# Mutations in a nanobody modelled against a DUF3224 domain-containing protein

The surface covered by this nanobody (VHH) is formed mainly by β-strands and adjoining loops of its target, a DUF3224 domain-containing protein from a Chloroflexota bacterium. It presents aromatic and aliphatic side chains interspersed with acidic ones. All structures and outcomes described here come from computational prediction, and binding has not been measured.

Target sequence: MTTRATGSFEIDTWDPETIIEADGWQLGRVRLTKRFQGDLEASGVVEMLSAVIDGTPTAYVAIERIEGRLAGKEGALLVQHAAPSGNVPIRLSIVAGSGRRAWAGISGEFSIDVAPDGSHSYTIDYTLADSNIGEA

Starting nanobody sequence: QVQLVESGGGLVQPRGSLRLSCAASGFNSGIYKASWYRQAPGKEREMVSTIWLTIFTINYSDSVKGRFTISRDNAKNTVYLHMNSLKPEDTAVYYCNARKKGENPWGQGTQVTVSS

Here is the predicted structure of the unmutated complex.
């Protein structure tokens, strides 16, 4: 059974670093932090590697740590990002086996986009066994 | 605080080209969104283009798609608006806007005039 969680997030910090600049490429490393609101009330920390081609953000990969409350239950998990530029919503995966505390055994998909009001939005379609939630 | 200064505006003939620049100064690490807006006299300010670094996405208004390109040079802390195939209705003051935690600064604007 798949459950849907939705909401918004804000960027708290965005700390970029250029690793390589050559041939019209800018290969970068970005550490950023997020604050999630809505069905997920959590913070996120993202470690990103990015490619900017001739001034255009073109692709990135990342691992994100999320910790907080999902539908009122406390836990943590990891999300894998791998997306080319221009594909919205950005499709992300919950890293298998990464769920902790009440989120132990969680699996699913995470997506992020820009909402009509200009804010960042997320959707999580996840599966979590009720017996795991109850034993915390 | 981040301060933004636009440049590159001017008078141009129809179907001409211009490149606008938006230079950021001050503590500007952590900017995750940059936008160009424009406002003609007596009209509402409208979004022209936005670059979203957080989701690695670029948006354009329908009126400029295919003609304008936004880009960023991280080494120079500068965002550009490359304007091609300019039309008289593109005449406006063009503003740069950026977002970082706790700050949403605007530049003072640069005038673009496309002769009719």
């Amino acid at each position: 059974m798949t459950t849907r969680a939705t909401g918004s997030f804000e960027i708290d910090t965005w700390d970029p670093e250029t690793i390589i600049e050559a041939d019209g490429w800018q290969l970068g490393r970005v550490r950023l932090t997020k604050r999630f609101q809505g069905d997920l009330e959590a913070s996120g920390v993202v470690e990103m590697l990015s490619a900017v081609i001739d001034g255009t953000p073109t692709a990135y990969v990342a691992i994100e740590r999320i910790e907080g409350r999902l539908a009122g239950k406390e836990g943590a998990l990891l999300v894998q990002h791998a997306a080319p530029s221009g594909n919205v919503p950005i499709r992300l995966s919950i890293v298998a086996g990464s769920g902790r505390r009440a989120w132990a055994g969680i699996s699913g998909e995470f997506s992020i986009d820009v909402a009509p009001d200009g804010s960042h939005s997320y959707t999580i379609d996840y599966t979590l066994a009720d017996s795991n939630i109850g034993e915390a | 605080q981040v301060q933004l200064v636009e440049s590159g505006g001017g008078l141009v003939q129809p179907r001409g080209s211009l490149r606008l620049s938006c230079a950021a100064s001050g503590f500007n690490s952590g900017i995750y969104k940059a936008s160009w807006y424009r406002q003609a006299p007596g009209k509402e300010r409208e979004m022209v283009s936005t670059i979203w670094l957080t989701i690695f996405t670029i948006n354009y208004s329908d009126s400029v798609k295919g003609r304008f390109t936004i880009s960023r040079d991280n080494a120079k802390n500068t965002v550009y608006l490359h304007m091609n195939s300019l039309k008289p209705e593109d005449t406006a003051v063009y503003y740069c806007n950026a977002r970082k935690k706790g700050e949403n600064p605007w530049g003072q604007g640069t005038q673009v005039t496309v002769s009719s």

Residues are numbered sequentially along each chain, without an antibody numbering scheme. In the starting model, the binder's CDR2 lies across the strands, CDR1 meets target Ile11 and Trp14, and CDR3 reaches target Asp12. Framework residues 71–74 sit near target Gly55, Glu21 and Gln26. Each variant adds one mutation to the best design so far and is compared with that design.

## Leu53→Asn

The CDR2 mutation Leu53→Asn underperforms the starting design in silico. Leucine rests against target Trp14, whereas the asparagine variant yields no reliable binding geometry. A polar amide is probably a poor substitute for a hydrocarbon side chain beside the indole ring. Leu53 is retained.

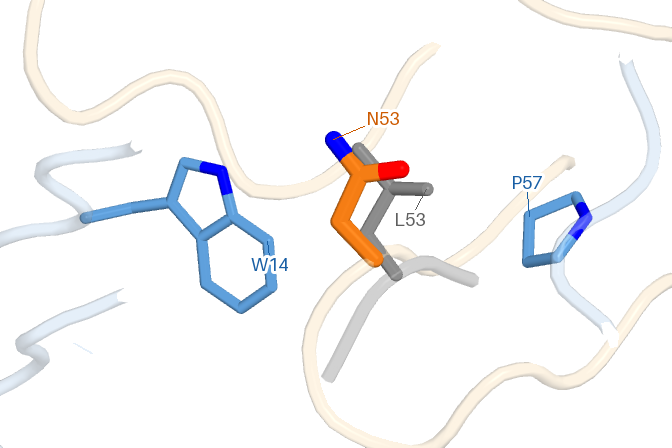
Leu53→Asn near target Trp14 and Pro57, with the old side chain in gray, the new one in orange and target residues in blue. Dashes in these pictures mark polar contacts in a single prediction; the text follows the consensus of the predictions, so the two can differ.

## Ile51→Phe

Predicted affinity decreases with Ile51→Phe, also in CDR2. The original isoleucine contacts target Pro57, but with phenylalanine the complex cannot be modelled with confidence. A rigid ring may not fit where the compact, branched side chain does, and the mutation is dropped.

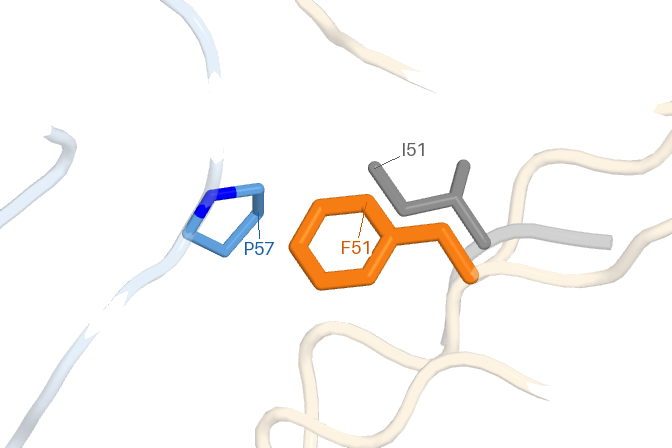
Position 51 of the binder, mutated from Ile to Phe, with target Pro57.

## Thr57→Arg

With Thr57→Arg in CDR2, predicted affinity increases. Threonine lies against target Val88, while the longer, positively charged arginine forms a salt bridge with target Asp113. In the framework, binder Asp73 gains a hydrogen bond to target Gln26, and binder Asn74 gains a backbone hydrogen bond with the same residue. Reaching a polar partner beyond threonine's range plausibly contributes to the gain. This variant becomes the best design so far.

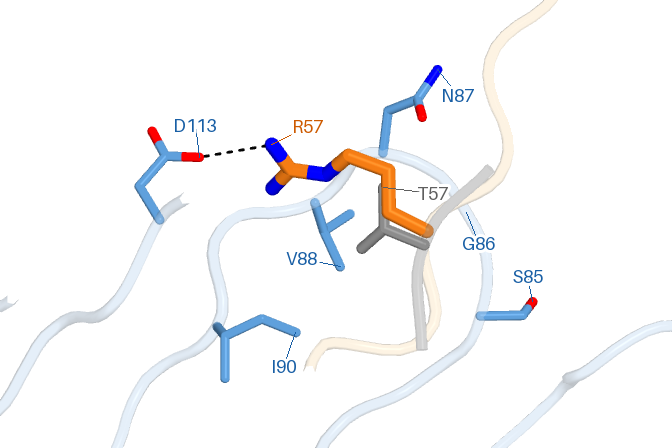
Thr57→Arg with the target's Ser85–Val88 stretch, Ile90 and Asp113.

## Ile51→Trp

Ile51→Trp underperforms the Arg57 design in silico. Isoleucine's contact with target Pro57 has no counterpart to examine, because the variant's placement is uncertain. Both aromatic replacements thus fare worse than isoleucine, which suggests limited room at this position. Ile51 stays.

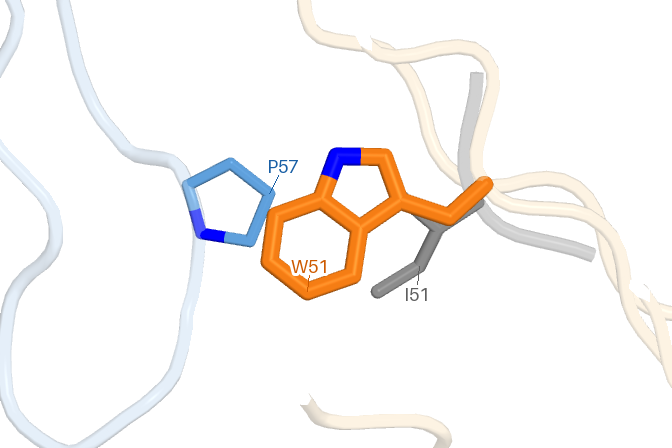
Ile51→Trp beside target Pro57.

## Tyr32→Ser

In CDR1, Tyr32→Ser decreases predicted affinity. The tyrosine ring is seated against target Ile11, Trp14 and His120, whereas serine only grazes Ile11, Gly118 and His120.

The binder also shifts. Its Lys33, Ile58 and Asn74 gain contacts with target Gly118, Pro57 and Pro16, respectively. However, binder Thr54 leaves target Trp14, the Arg57 salt bridge breaks, and binder Arg72 loses its backbone hydrogen bond with target Gly55. Tyrosine appears to help hold the whole interface in register, and it is kept.

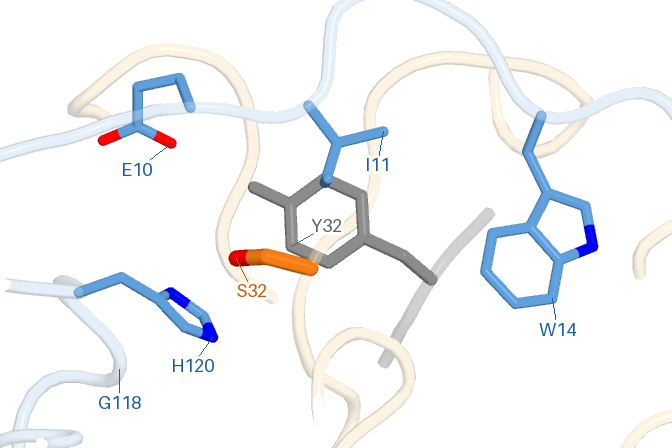
Tyr32→Ser among target Glu10, Ile11, Trp14, Gly118 and His120.

## Thr54→Gly

Predicted affinity falls sharply with the CDR2 mutation Thr54→Gly. Threonine nestles among target Ile11, Trp14 and His120 and hydrogen-bonds to the histidine. Glycine has no side chain for either role, and no dependable complex emerges. Added backbone flexibility may compound the loss, so threonine remains.

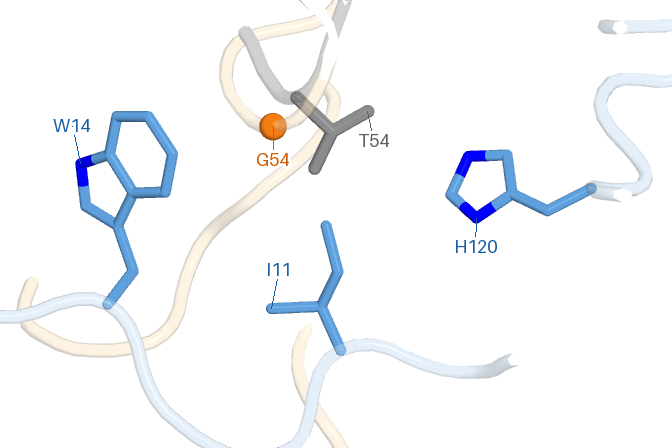
Thr54→Gly with target Ile11, Trp14 and His120.

## Thr54→Asn

Thr54→Asn underperforms in silico. Asparagine preserves the contacts with target Ile11 and Trp14 and the hydrogen bond to His120, but makes less nonpolar contact with that histidine. Neighbouring binder Ile55 also loses touch with target Ile112. The amide seems to meet the site's polar requirement while fitting less snugly than threonine, and it is not adopted.

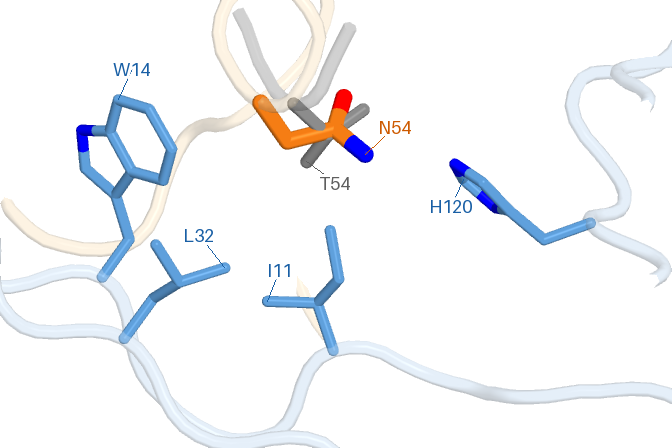
Thr54→Asn surrounded by target Ile11, Trp14, Leu32 and His120.

## Thr54→Ile

The Thr54→Ile variant underperforms by a wide margin in silico. Isoleucine is β-branched like threonine, but it is larger and cannot make a side-chain hydrogen bond to target His120. The prediction does not settle on a trustworthy arrangement.

The two replacements without a polar side chain, glycine and isoleucine, both suffer large losses, while asparagine suffers a smaller one. This pattern suggests that the hydrogen bond matters, with close fit as a further requirement. Thr54 is retained.

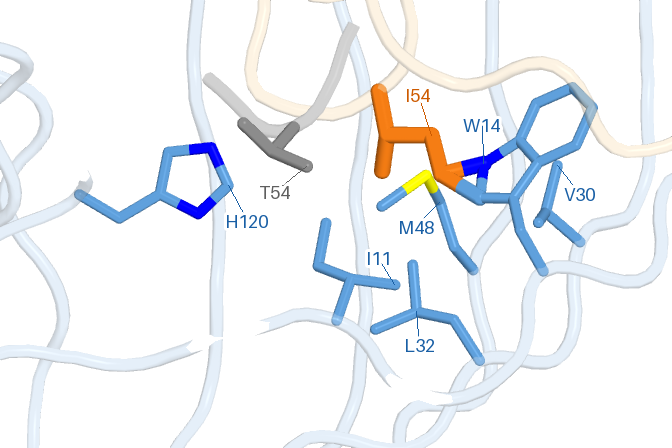
Thr54→Ile with nearby target residues, including Ile11, Trp14, Met48 and His120.

## Trp52→Phe

Trp52→Phe, in CDR2, outperforms the best design so far in silico. Tryptophan spans target Val114, Gly118 and His120, and phenylalanine keeps only the Val114 contact. Elsewhere, binder Lys33 comes against target Gly118, binder Phe56 gains contact with target Val52, and binder Arg99 hydrogen-bonds to the backbone of target Asp117.

The smaller ring may let the surrounding residues settle closer to the target. The improvement comes despite loss of the salt bridge between binder Arg57 and target Asp113, so that particular pairing appears dispensable. Phe52 is carried forward with Arg57.

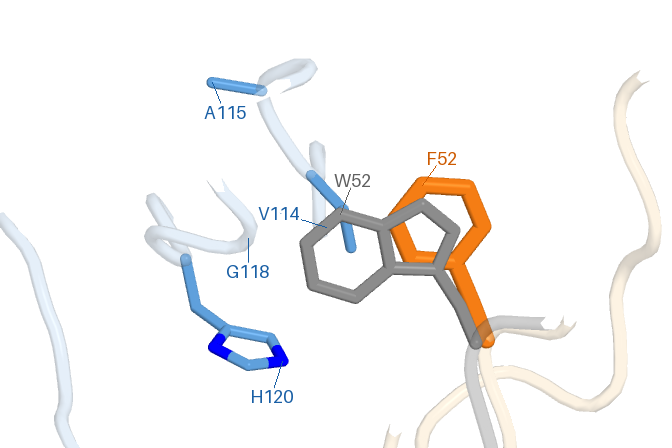
Trp52→Phe facing target Val114, Ala115, Gly118 and His120.

## Leu53→Tyr

Introducing Leu53→Tyr decreases predicted affinity. Leucine now lies against both target Trp14 and Pro57, and tyrosine touches the same residues, so the contacts do not explain the decline. Together with the asparagine result, this suggests a preference for a medium-sized aliphatic side chain. Leucine stays in place.

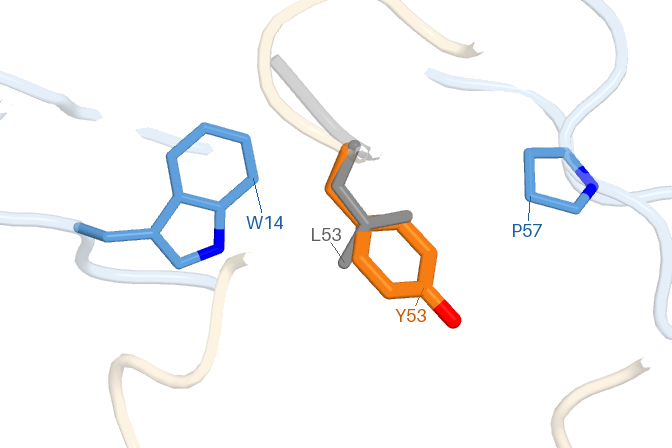
Leu53→Tyr with target Trp14 and Pro57.

## Phe52→Met

Phe52→Met leaves predicted affinity essentially unchanged. Methionine takes over phenylalanine's contact with target Val114, and binder Arg57 gains hydrogen bonds to the backbone of target Gly86 and Val88, without a net benefit. Position 52 seems to need a hydrophobic group smaller than tryptophan, though not necessarily an aromatic one. The best design so far keeps Phe52.

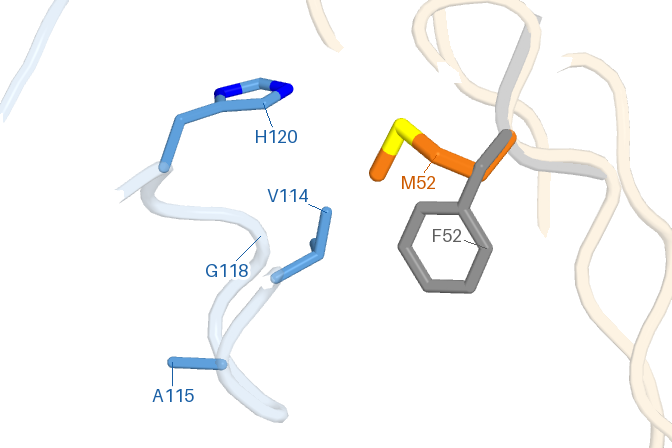
Phe52→Met near target Val114, Ala115, Gly118 and His120.

## Gly30→Pro

The CDR1 variant Gly30→Pro underperforms in silico. Glycine only brushes target Trp14, whereas proline sits against both Thr13 and Trp14. Binder Lys33 gains contact with target Asp117, and binder Arg57 hydrogen-bonds to the backbone of target Pro84 and Val88, but binder Leu53 loses target Pro57.

The added contacts do not translate into an advantage. One possibility is that proline restricts a loop conformation that glycine adopts easily. Gly30 is kept.

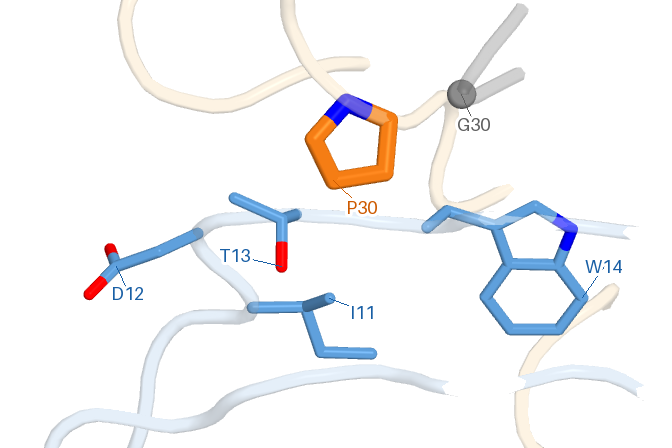
Gly30→Pro alongside target Ile11, Asp12, Thr13 and Trp14.

## Lys33→Arg

Predicted affinity increases with Lys33→Arg in CDR1. Lysine lies against target Gly118, while arginine makes only glancing contact with Asp117 and Gly118, so its own contacts do not account for the gain.

Elsewhere, binder Arg57 forms hydrogen bonds to the backbone of target Pro84 and Val88, and binder Lys101 in CDR3 gains a salt bridge with target Glu10. Binder Arg99 loses its hydrogen bond to target Asp117. The benefit may therefore be indirect, although the same Arg57 bonds also occur in the less favorable Pro30 variant. Arg33 joins Phe52 and Arg57 in the best design so far.

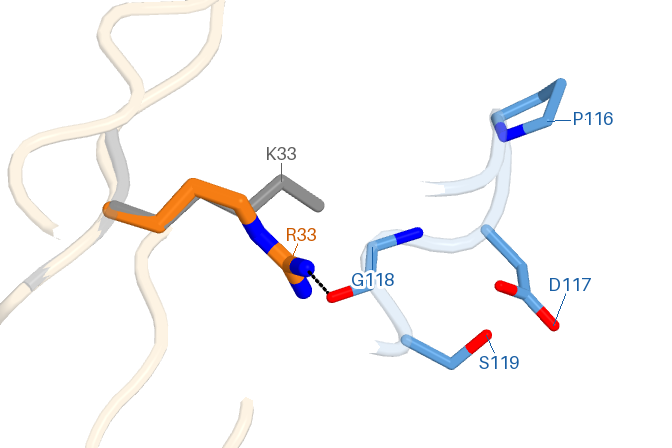
Lys33→Arg next to target Pro116, Asp117, Gly118 and Ser119.

## Phe56→Arg

Phe56→Arg, in CDR2, causes a large decrease in predicted affinity. Phenylalanine fills a broad site formed by target Ser50, Ala51, Val52, Pro57, Thr58, Ala59 and Tyr60. Arginine retains only Thr58, and the nanobody binds in a different modelled orientation. This uncharged, largely nonpolar site probably cannot compensate for burying a guanidinium group, so Phe56 is retained.

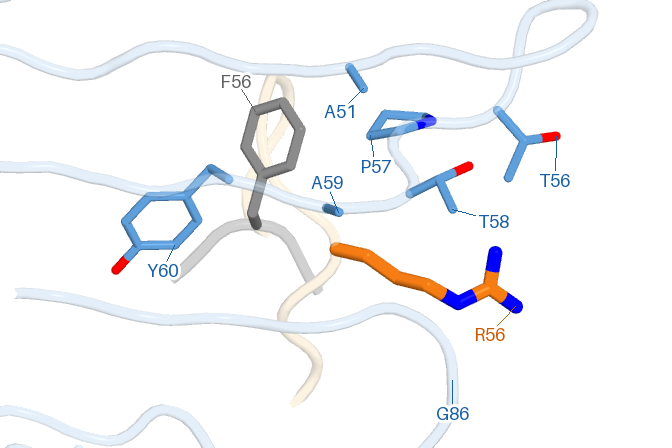
Phe56→Arg with target Ala51, the Thr56–Tyr60 stretch and Gly86.

## Tyr32→His

Tyr32→His strongly underperforms in silico. Histidine keeps tyrosine's contacts with target Ile11 and Trp14, but binder Phe56 loses target Ala51 and Val52, and binder Arg57 loses its hydrogen bond to the backbone of target Pro84.

As with serine, a smaller residue here disturbs CDR2 contacts, suggesting that tyrosine helps position that loop. The local contacts alone do not explain the size of the decline. Tyr32 is kept.

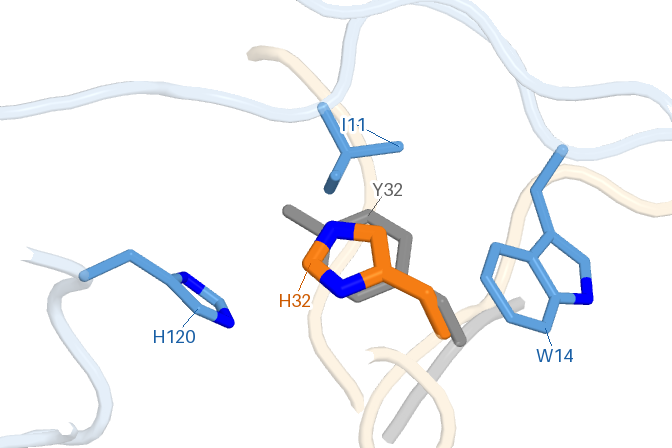
Tyr32→His with target Ile11, Trp14 and His120.

## The resulting design

The best design overall carries Lys33→Arg, Trp52→Phe and Thr57→Arg. It outperforms the starting nanobody by a large margin in silico, and its interface is predicted with moderate confidence.

Final nanobody sequence: QVQLVESGGGLVQPRGSLRLSCAASGFNSGIYRASWYRQAPGKEREMVSTIFLTIFRINYSDSVKGRFTISRDNAKNTVYLHMNSLKPEDTAVYYCNARKKGENPWGQGTQVTVSS

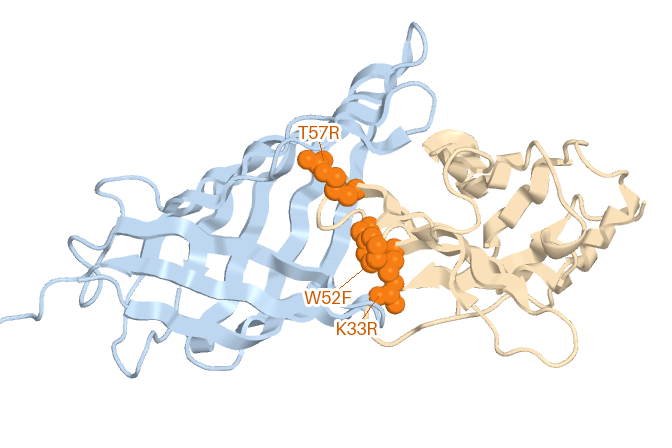
The final complex, with the target in pale blue, the binder in pale orange and the side chains that differ from the start as orange spheres.

## What the predictions favor against this target

The predictions favor an interface carried mainly by CDR2, with support from CDR1. Binder position 56 is best served by phenylalanine, filling the site lined by target Ser50–Val52 and Pro57–Tyr60. Around target Ile11 and Trp14, the preferred residues are tyrosine at binder position 32 and threonine at 54, whose small polar side chain also hydrogen-bonds to target His120.

Nearby, moderately sized hydrophobic residues are favored in the binder: isoleucine at 51, leucine at 53, and phenylalanine or methionine at 52, facing target Val114. Arginine is preferred at 57, where it reaches the backbone of target Pro84 and Val88, and at 33, where its effect may be indirect. The final model also pairs binder Lys101 with target Glu10 and Asp12, and the backbone of binder Arg72 with that of target Gly55, although neither binder position is tested by mutation.

The predictions disfavor aromatic rings at binder position 51, tryptophan at 52, asparagine or tyrosine at 53, proline at 30 and smaller polar residues at 32. The largest modelled penalties come from arginine at 56, histidine at 32 and replacements at 54 that remove its polar group. Across these positions, side chains that suit the size and polarity of their site appear to matter more than additional contacts.